# A helical minibinder against catalase

The binder covers a mostly helical surface on a target listed as catalase, of which this sequence may be a single domain. Leucine, isoleucine and aromatic side chains fill the middle of the patch. Basic residues lie on either side, near the N-terminus and where a later helix runs into a loop. Two binder helices rest across this surface.

Target sequence: MLRAVWKNILYILEHKLNVLIECWKEGLFLQGIVHDWSKFSPQEFMPYAKKFFYKGQKDSIDELKWKYAWLHHQHKNKHHWEHWVVDPKNKQALPMPRKYLLEMVCDWRSFSRKWGRRVKASTMDLSGNIILHPDTKKELEDILEKKKAEDARWKNRDAI

Starting binder: HREKELAKYEAAMDKIMEKTDIRMAKLLFASLDTVAKHGKTASAEEIRAFQNSVIKQQDKIRDEMFVAMDVADAEYERAIA

Modelled complex:
């Protein structure tokens, strides 16, 4: 269990650095610093450590704690699209404020920053599983298209 | 033979990633310390230079991780060929 705690600490810190750098590019200085701070909370830290880094046996209580941690994370972090969903069955969501929409994009792009040429974290697929207000979806598409153009001008980055 | 070589490879990869993660954590804390000490008084030019320095340092750490991983990959492939 101590290895899982250590690995979770290191993961959160590296993720925060990667998101911070991406947020800096968008002028989101403070949001980048506070991004995912809730992952150190009692409600999230141990369930995440056990879910992703513990190699031992896990029981039904552990899975329940993980579900509460995931729900807590979505509630505390407005850069998660799930925070804005009011009726998932009818695919109804409120608009995401632009600063949180940009932070979500920075969060997605942090995987490319982490893994570079070895593993790509693609942008979230807009075709299926994400529920966004129509205005937010259009704004997200514009942001992603702008980012693709920027990445294309940086030729070495397209090889990733 | 293959099981022993896979375990050796996985241990090497775990070491490489942990060393890299520690270096990234040190970079994060050094960066936050600089922000805390100088953020109120820094010009826009100083802020950009600082940000670029952090990006360059992270890129170096990541590139060194990739080189170490490429070496470990090659050693593993030779051992199981």
């Amino acid at each position: 269990m101590l290895r899982a705690v250590w690995k979770n600490i290191l993961y959160i810190l590296e993720h925060k650095l990667n998101v911070l750098i991406e947020c800096w590019k968008e002028g989101l200085f403070l949001q980048g610093i506070v991004h995912d701070w809730s992952k150190f909370s009692p409600q999230e830290f141990m369930p995440y450590a056990k879910k992703f880094f513990y190699k031992g046996q896990k029981d039904s209580i552990d899975e329940l704690k993980w579900k509460y941690a995931w729900l807590h994370h979505q509630h505390k972090n407005k850069h998660h699209w799930e925070h804005w969903v009011v009726d998932p069955k009818n695919k109804q969501a409120l608009p995401m404020p632009r600063k949180y929409l940009l932070e979500m994009v920075c969060d997605w792009r942090s995987f490319s920053r982490k893994w570079g040429r070895r593993v790509k974290a693609s942008t979230m697929d807009l075709s299926g599983n994400i529920i966004l207000h129509p205005d937010t979806k259009k704004e997200l598409e514009d942001i992603l298209e702008k980012k693709k153009a920027e990445d294309a001008r940086w030729k070495n980055r397209d090889a990733i | 033979h293959r099981e022993k070589e896979l375990a050796k490879y996985e241990a090497a990869m775990d070491k490489i990633m942990e060393k890299t993660d520690i270096r990234m954590a040190k970079l994060l804390f050094a960066s936050l310390d600089t922000v805390a000490k100088h953020g109120k008084t820094a010009s826009a030019e100083e802020i950009r230079a600082f940000q670029n320095s952090v990006i360059k340092q992270q890129d170096k750490i990541r590139d060194e991780m990739f080189v170490a991983m490429d070496v470990a990959d090659a050693e593993y492939e030779r051992a199981i060929a």

All structures and effects on binding here are computed, not measured, and reflect how a predictive model judges the interface. Each variant is built from the best design so far, the incumbent, and compared with it.

## The basic flanks and the central helix

M69D changes a methionine on binder helix 2 that rests against target R118. In this mutant, predicted binding is diminished, and the swap is dropped. D69 finds no steady partner, and binder F66 loses its packing on target W115 and R118, as does binder Q58 on target L17. An acid near an arginine does not guarantee a salt bridge, and this position probably suits a larger, nonpolar side chain.

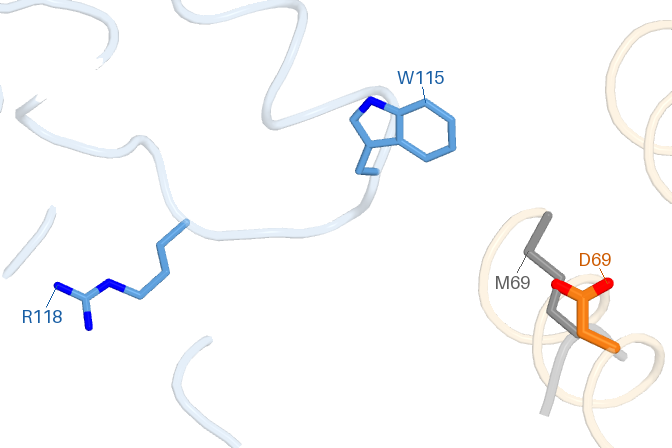
M69D beside target W115 and R118, with the old side chain in gray, the new one in orange and target residues in blue. The close-ups each come from a single predicted structure, whose polar contacts are dashed; the discussion ignores those that don't recur across predictions.

V54Y replaces a helix 2 valine that touches target W24. The variant is predicted to bind worse, so valine stays. The binder adopts a different pose, with Y54 against target L17. The tyrosine ring may be too bulky for the space that valine fills.

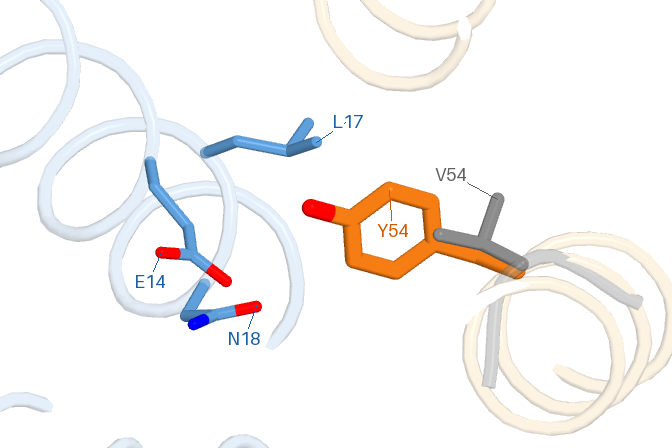
V54Y with target E14, L17 and N18, the old binder overlaid on the new pose.

D14L alters a helix 1 aspartate that forms salt bridges with target R3 and K7. The binder bearing it is expected to engage the target far less tightly than the incumbent does, and is discarded. No reliable pose emerges, so its contacts cannot be read. Leucine cannot pair with either basic residue, which suggests that those bridges help anchor the binder.

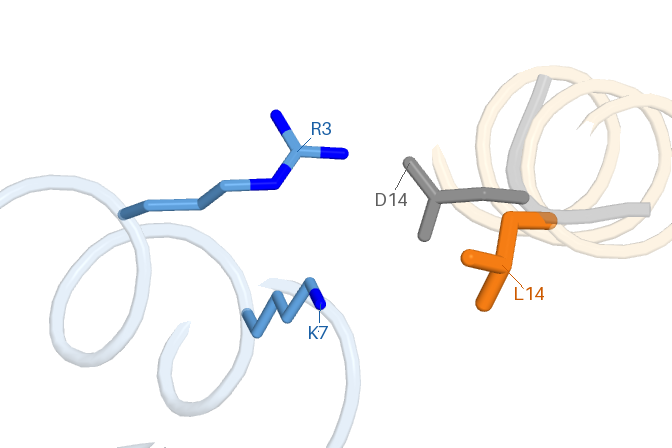
D14L with target R3 and K7.

## Around target W24 and the N-terminal charges

S31T adds a methyl group to a helix 1 serine that has no stable contact with the target. Predicted binding is enhanced, and this mutant becomes the incumbent. T31 now meets target W24, while binder F50 loses its contact with that ring. Threonine plausibly supplies a little nonpolar surface where serine falls short.

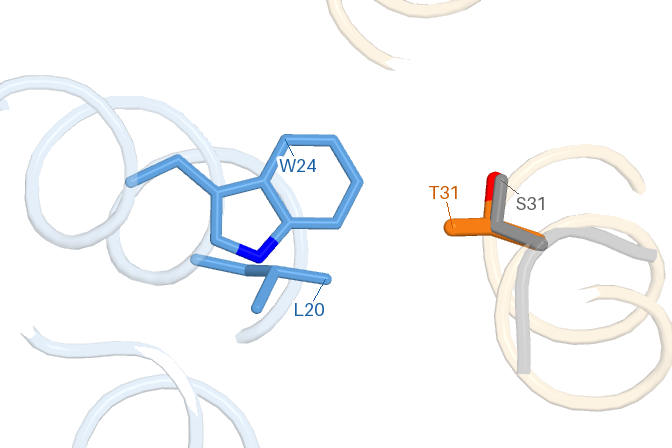
S31T with target L20 and W24.

Q51H exchanges a helix 2 glutamine that also lies against target W24. The variant is computed to bind about as well, and is not kept. Histidine retains the W24 contact, while binder V54 gains target I21 and binder Q58 loses target L17. The two polar side chains seem to serve similarly beside the tryptophan.

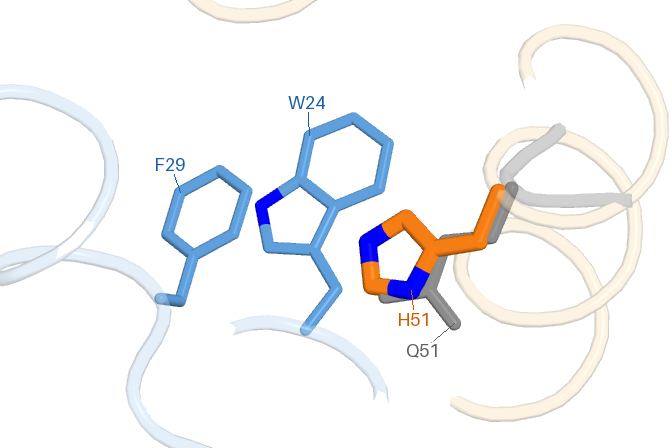
Q51H with target W24 and F29.

D14E lengthens the binder acid that pairs with target R3 and K7. As modelled, this binder engages the target about as tightly as the incumbent, which keeps D14. Glutamate makes the same salt bridges. Taken with D14L, this suggests that negative charge matters more here than exact reach.

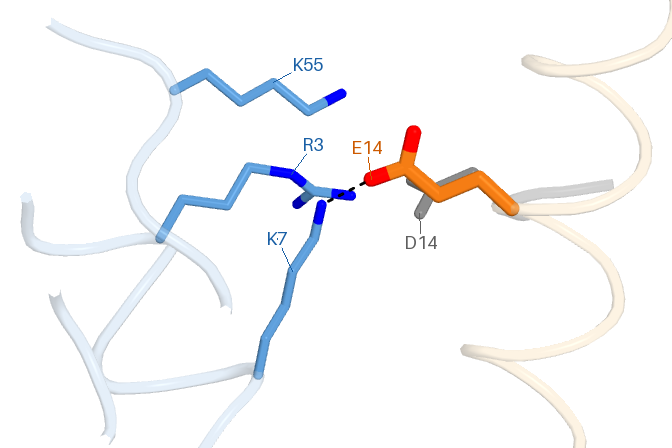
D14E with target R3, K7 and K55.

## Along binder helix 2 to the target loop

Q51H/M69F changes both the glutamine on target W24 and the methionine on target R118. Predicted binding is roughly preserved in the double mutant, and neither swap is carried forward. H51 stays on W24, and F69 only grazes target W115. Binder F50, V54 and R62 gain target W24, I21 and G116 respectively, but binder F66 leaves target G116 and R117, and binder Q58 leaves target L17. These gains and losses may offset each other.

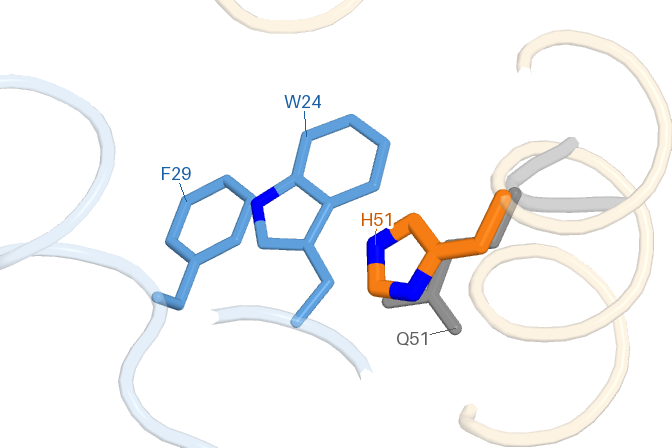
Q51H, from Q51H/M69F, with target W24 and F29.

Q51R/D73E replaces the same glutamine on target W24, along with a helix 2 aspartate bridged to target R118. The variant is predicted to bind better, and both swaps join S31T in the incumbent. R51 lies on W24, whereas E73 holds no steady contact in this model. Binder F50 regains W24 and binder V54 reaches target I21, although binder F66 and M69 lose packing on the target loop. Arginine often stacks well on tryptophan, a possible source of the gain, but this variant alone cannot separate the swaps.

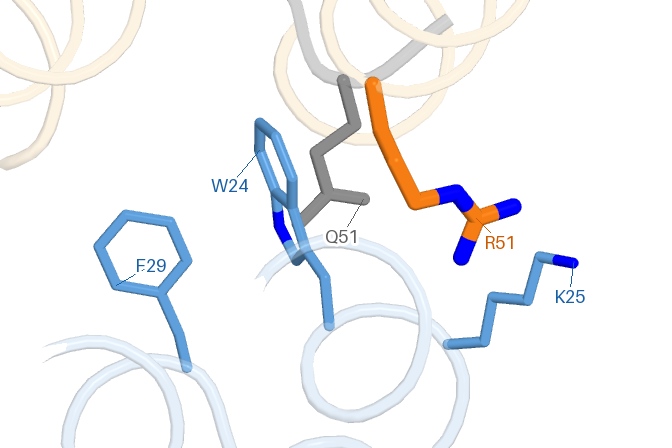
Q51R, from Q51R/D73E, with target W24, K25 and F29.

Q58H changes a helix 2 glutamine that hydrogen-bonds to target N18 and R113 and leans on the latter. The binder bearing it is expected to engage the target more tightly than the incumbent, and takes its place. H58 keeps those interactions and adds packing against target I21. Binder D21, R62 and F66 also pick up target E14, K114 and G116 respectively. The ring probably helps by offering a flat packing surface while still satisfying the polar partners.

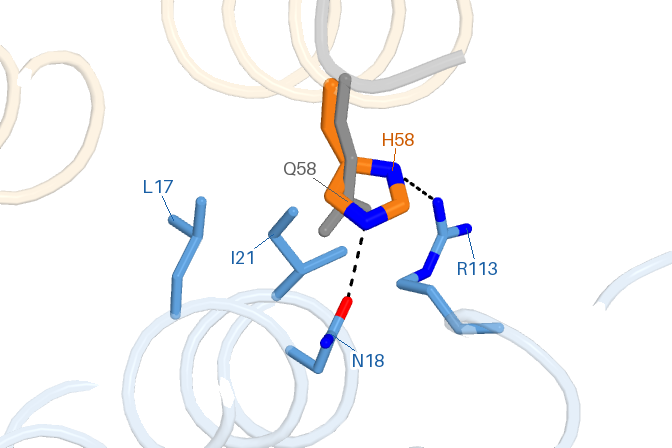
Q58H with target L17, N18, I21 and R113.

A25S/R62Q alters a helix 1 alanine on target L13 and a helix 2 arginine that touches target K114. That arginine also hydrogen-bonds to the backbone of target R113, close to its positive charge. Computed binding is greatly diminished, and both swaps are dropped. S25 still touches L13, and Q62 bonds to the backbone of R113 and K114. However, binder V54 loses target I21, and binder M65 and M69 lose target W115. Either a hydroxyl in a hydrophobic spot or the loss of arginine's long side chain could be responsible.

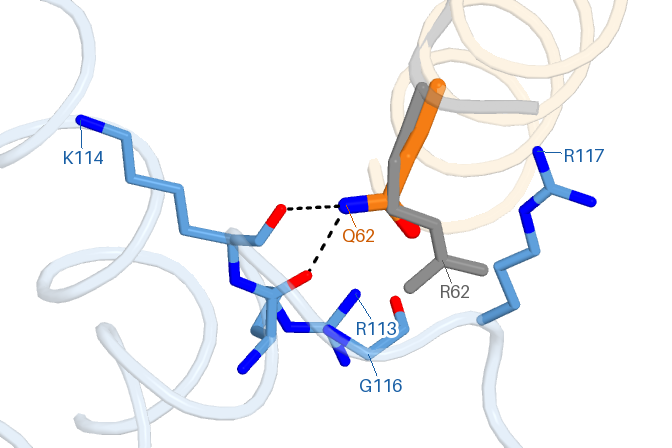
R62Q, from A25S/R62Q, with target R113, K114, G116 and R117.

## Polar positions facing target W24, E14 and R118

R51H replaces the binder arginine lying on target W24. The variant is predicted to bind worse, so R51 remains. Histidine still touches W24, but binder D21 and I55 lose their packing on target E14 and K25. Since histidine and glutamine perform alike here, arginine's length or charge may offer something that both lack.

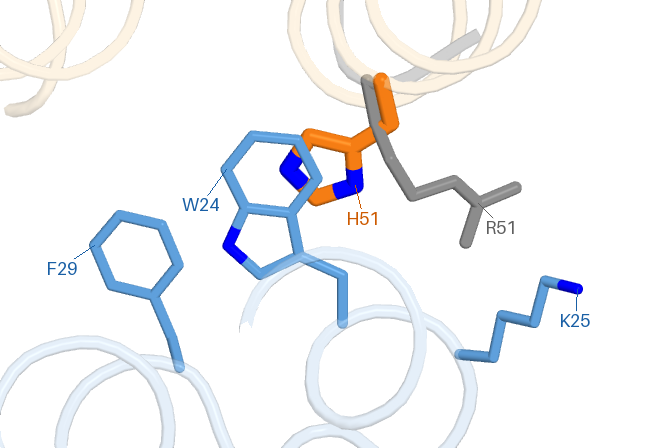
R51H with target W24, K25 and F29.

D21N neutralizes a helix 1 aspartate that touches target L10 and E14, near the negative charge of E14. In the prediction, this binder engages the target about as tightly as the incumbent, and the swap is not retained. N21 keeps the same neighbours, and binder H58 gains target L17. Any repulsion between the acids appears to cost little.

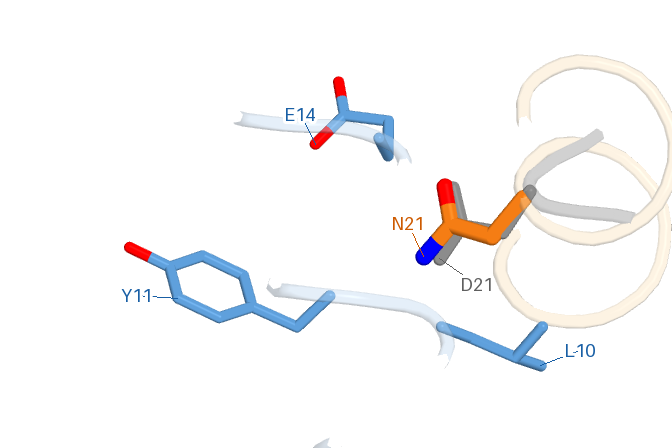
D21N with target L10, Y11 and E14.

E73D restores the original binder residue in place of a glutamate that, in the incumbent's model, now forms a salt bridge with target R118. Predicted binding is essentially preserved, and E73 stays. Aspartate makes the same bridge, while binder M65 loses target W115. Either acid seems adequate, which points to Q51R as the likelier contributor in Q51R/D73E.

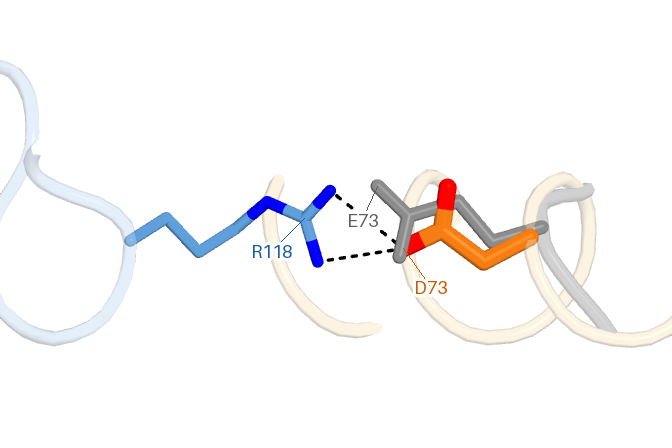
E73D with target R118.

D21N/R51H combines swaps of the aspartate on target L10 and E14 and the arginine on target W24. The variant is computed to bind about as well, leaving the incumbent unchanged. N21 keeps its partners, and H51 touches both W24 and target K25. Binder T31 and V54 come off W24, and binder I55 comes off K25. D21N appears to offset the predicted cost of R51H alone, though the contacts do not explain how.

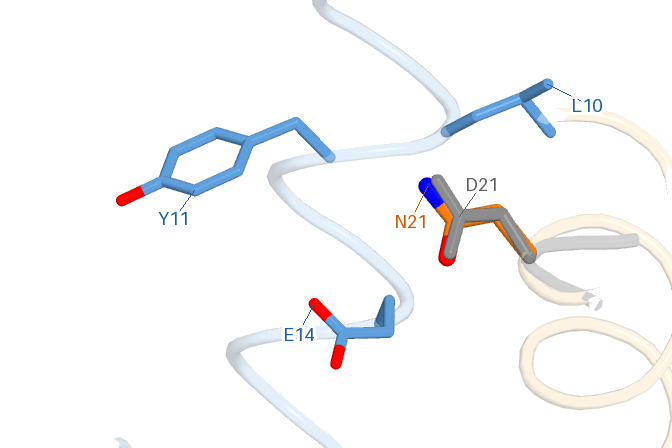
D21N, from D21N/R51H, with target L10, Y11 and E14.

R51Y puts an aromatic ring in place of the arginine on target W24. The binder bearing it is expected to engage the target less tightly than the incumbent, and is set aside. Y51 contacts W24 and target F29, but binder V54 loses W24 and binder I55 loses target K25. Tyrosine may win its extra contact at the expense of its neighbours' fit.

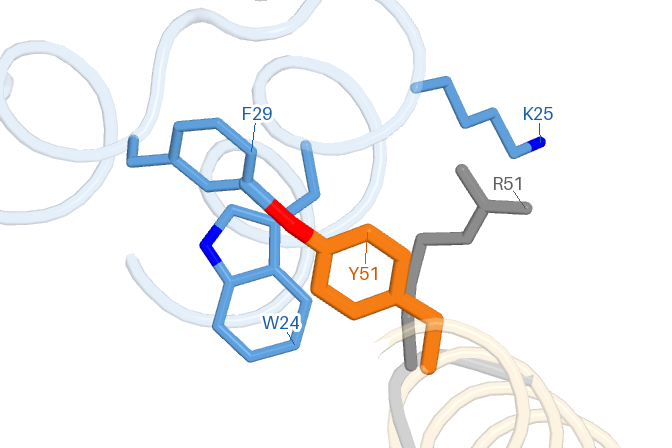
R51Y with target W24, K25 and F29.

## The whole interface

The best design carries S31T/Q51R/Q58H/D73E. It is predicted to bind far better than the starting binder, and its interface is modelled with confidence.

Final binder: HREKELAKYEAAMDKIMEKTDIRMAKLLFATLDTVAKHGKTASAEEIRAFRNSVIKQHDKIRDEMFVAMDVAEAEYERAIA

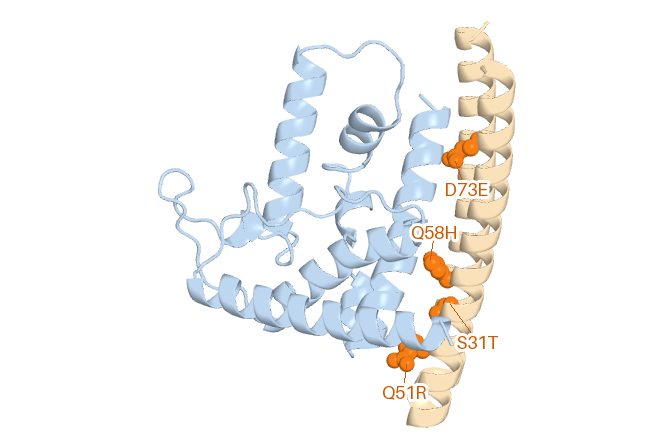
The final complex, with the target in pale blue, the binder in pale orange and the side chains of S31T/Q51R/Q58H/D73E as orange spheres.

The predictions favor a hydrophobic centre with acids facing the target's basic flanks. Binder I22, M24, L27, L28 and F29 cover target W6, L10, L13 and L17, though no swap tests them. Binder position 14 calls for an acid, either aspartate or glutamate, to meet target R3 and K7. At the other flank, binder F66 and D70 meet the target loop, position 73 accepts either acid, and position 69 seems best kept nonpolar.

Around target W24, the favored binder residues are threonine at 31, arginine at 51 and a compact valine at 54. Histidine at binder position 58 suits the mixed polar and nonpolar surface of target N18, I21 and R113.

In the binder, the predictions argue against leucine at 14, aspartate at 69, tyrosine at 51 or 54, R51H on its own, and the pair A25S/R62Q. Neither variant that removes the like charge at 21 improves predicted binding, nor does the one that removes it at 62, so such charges are best judged together with the packing around them.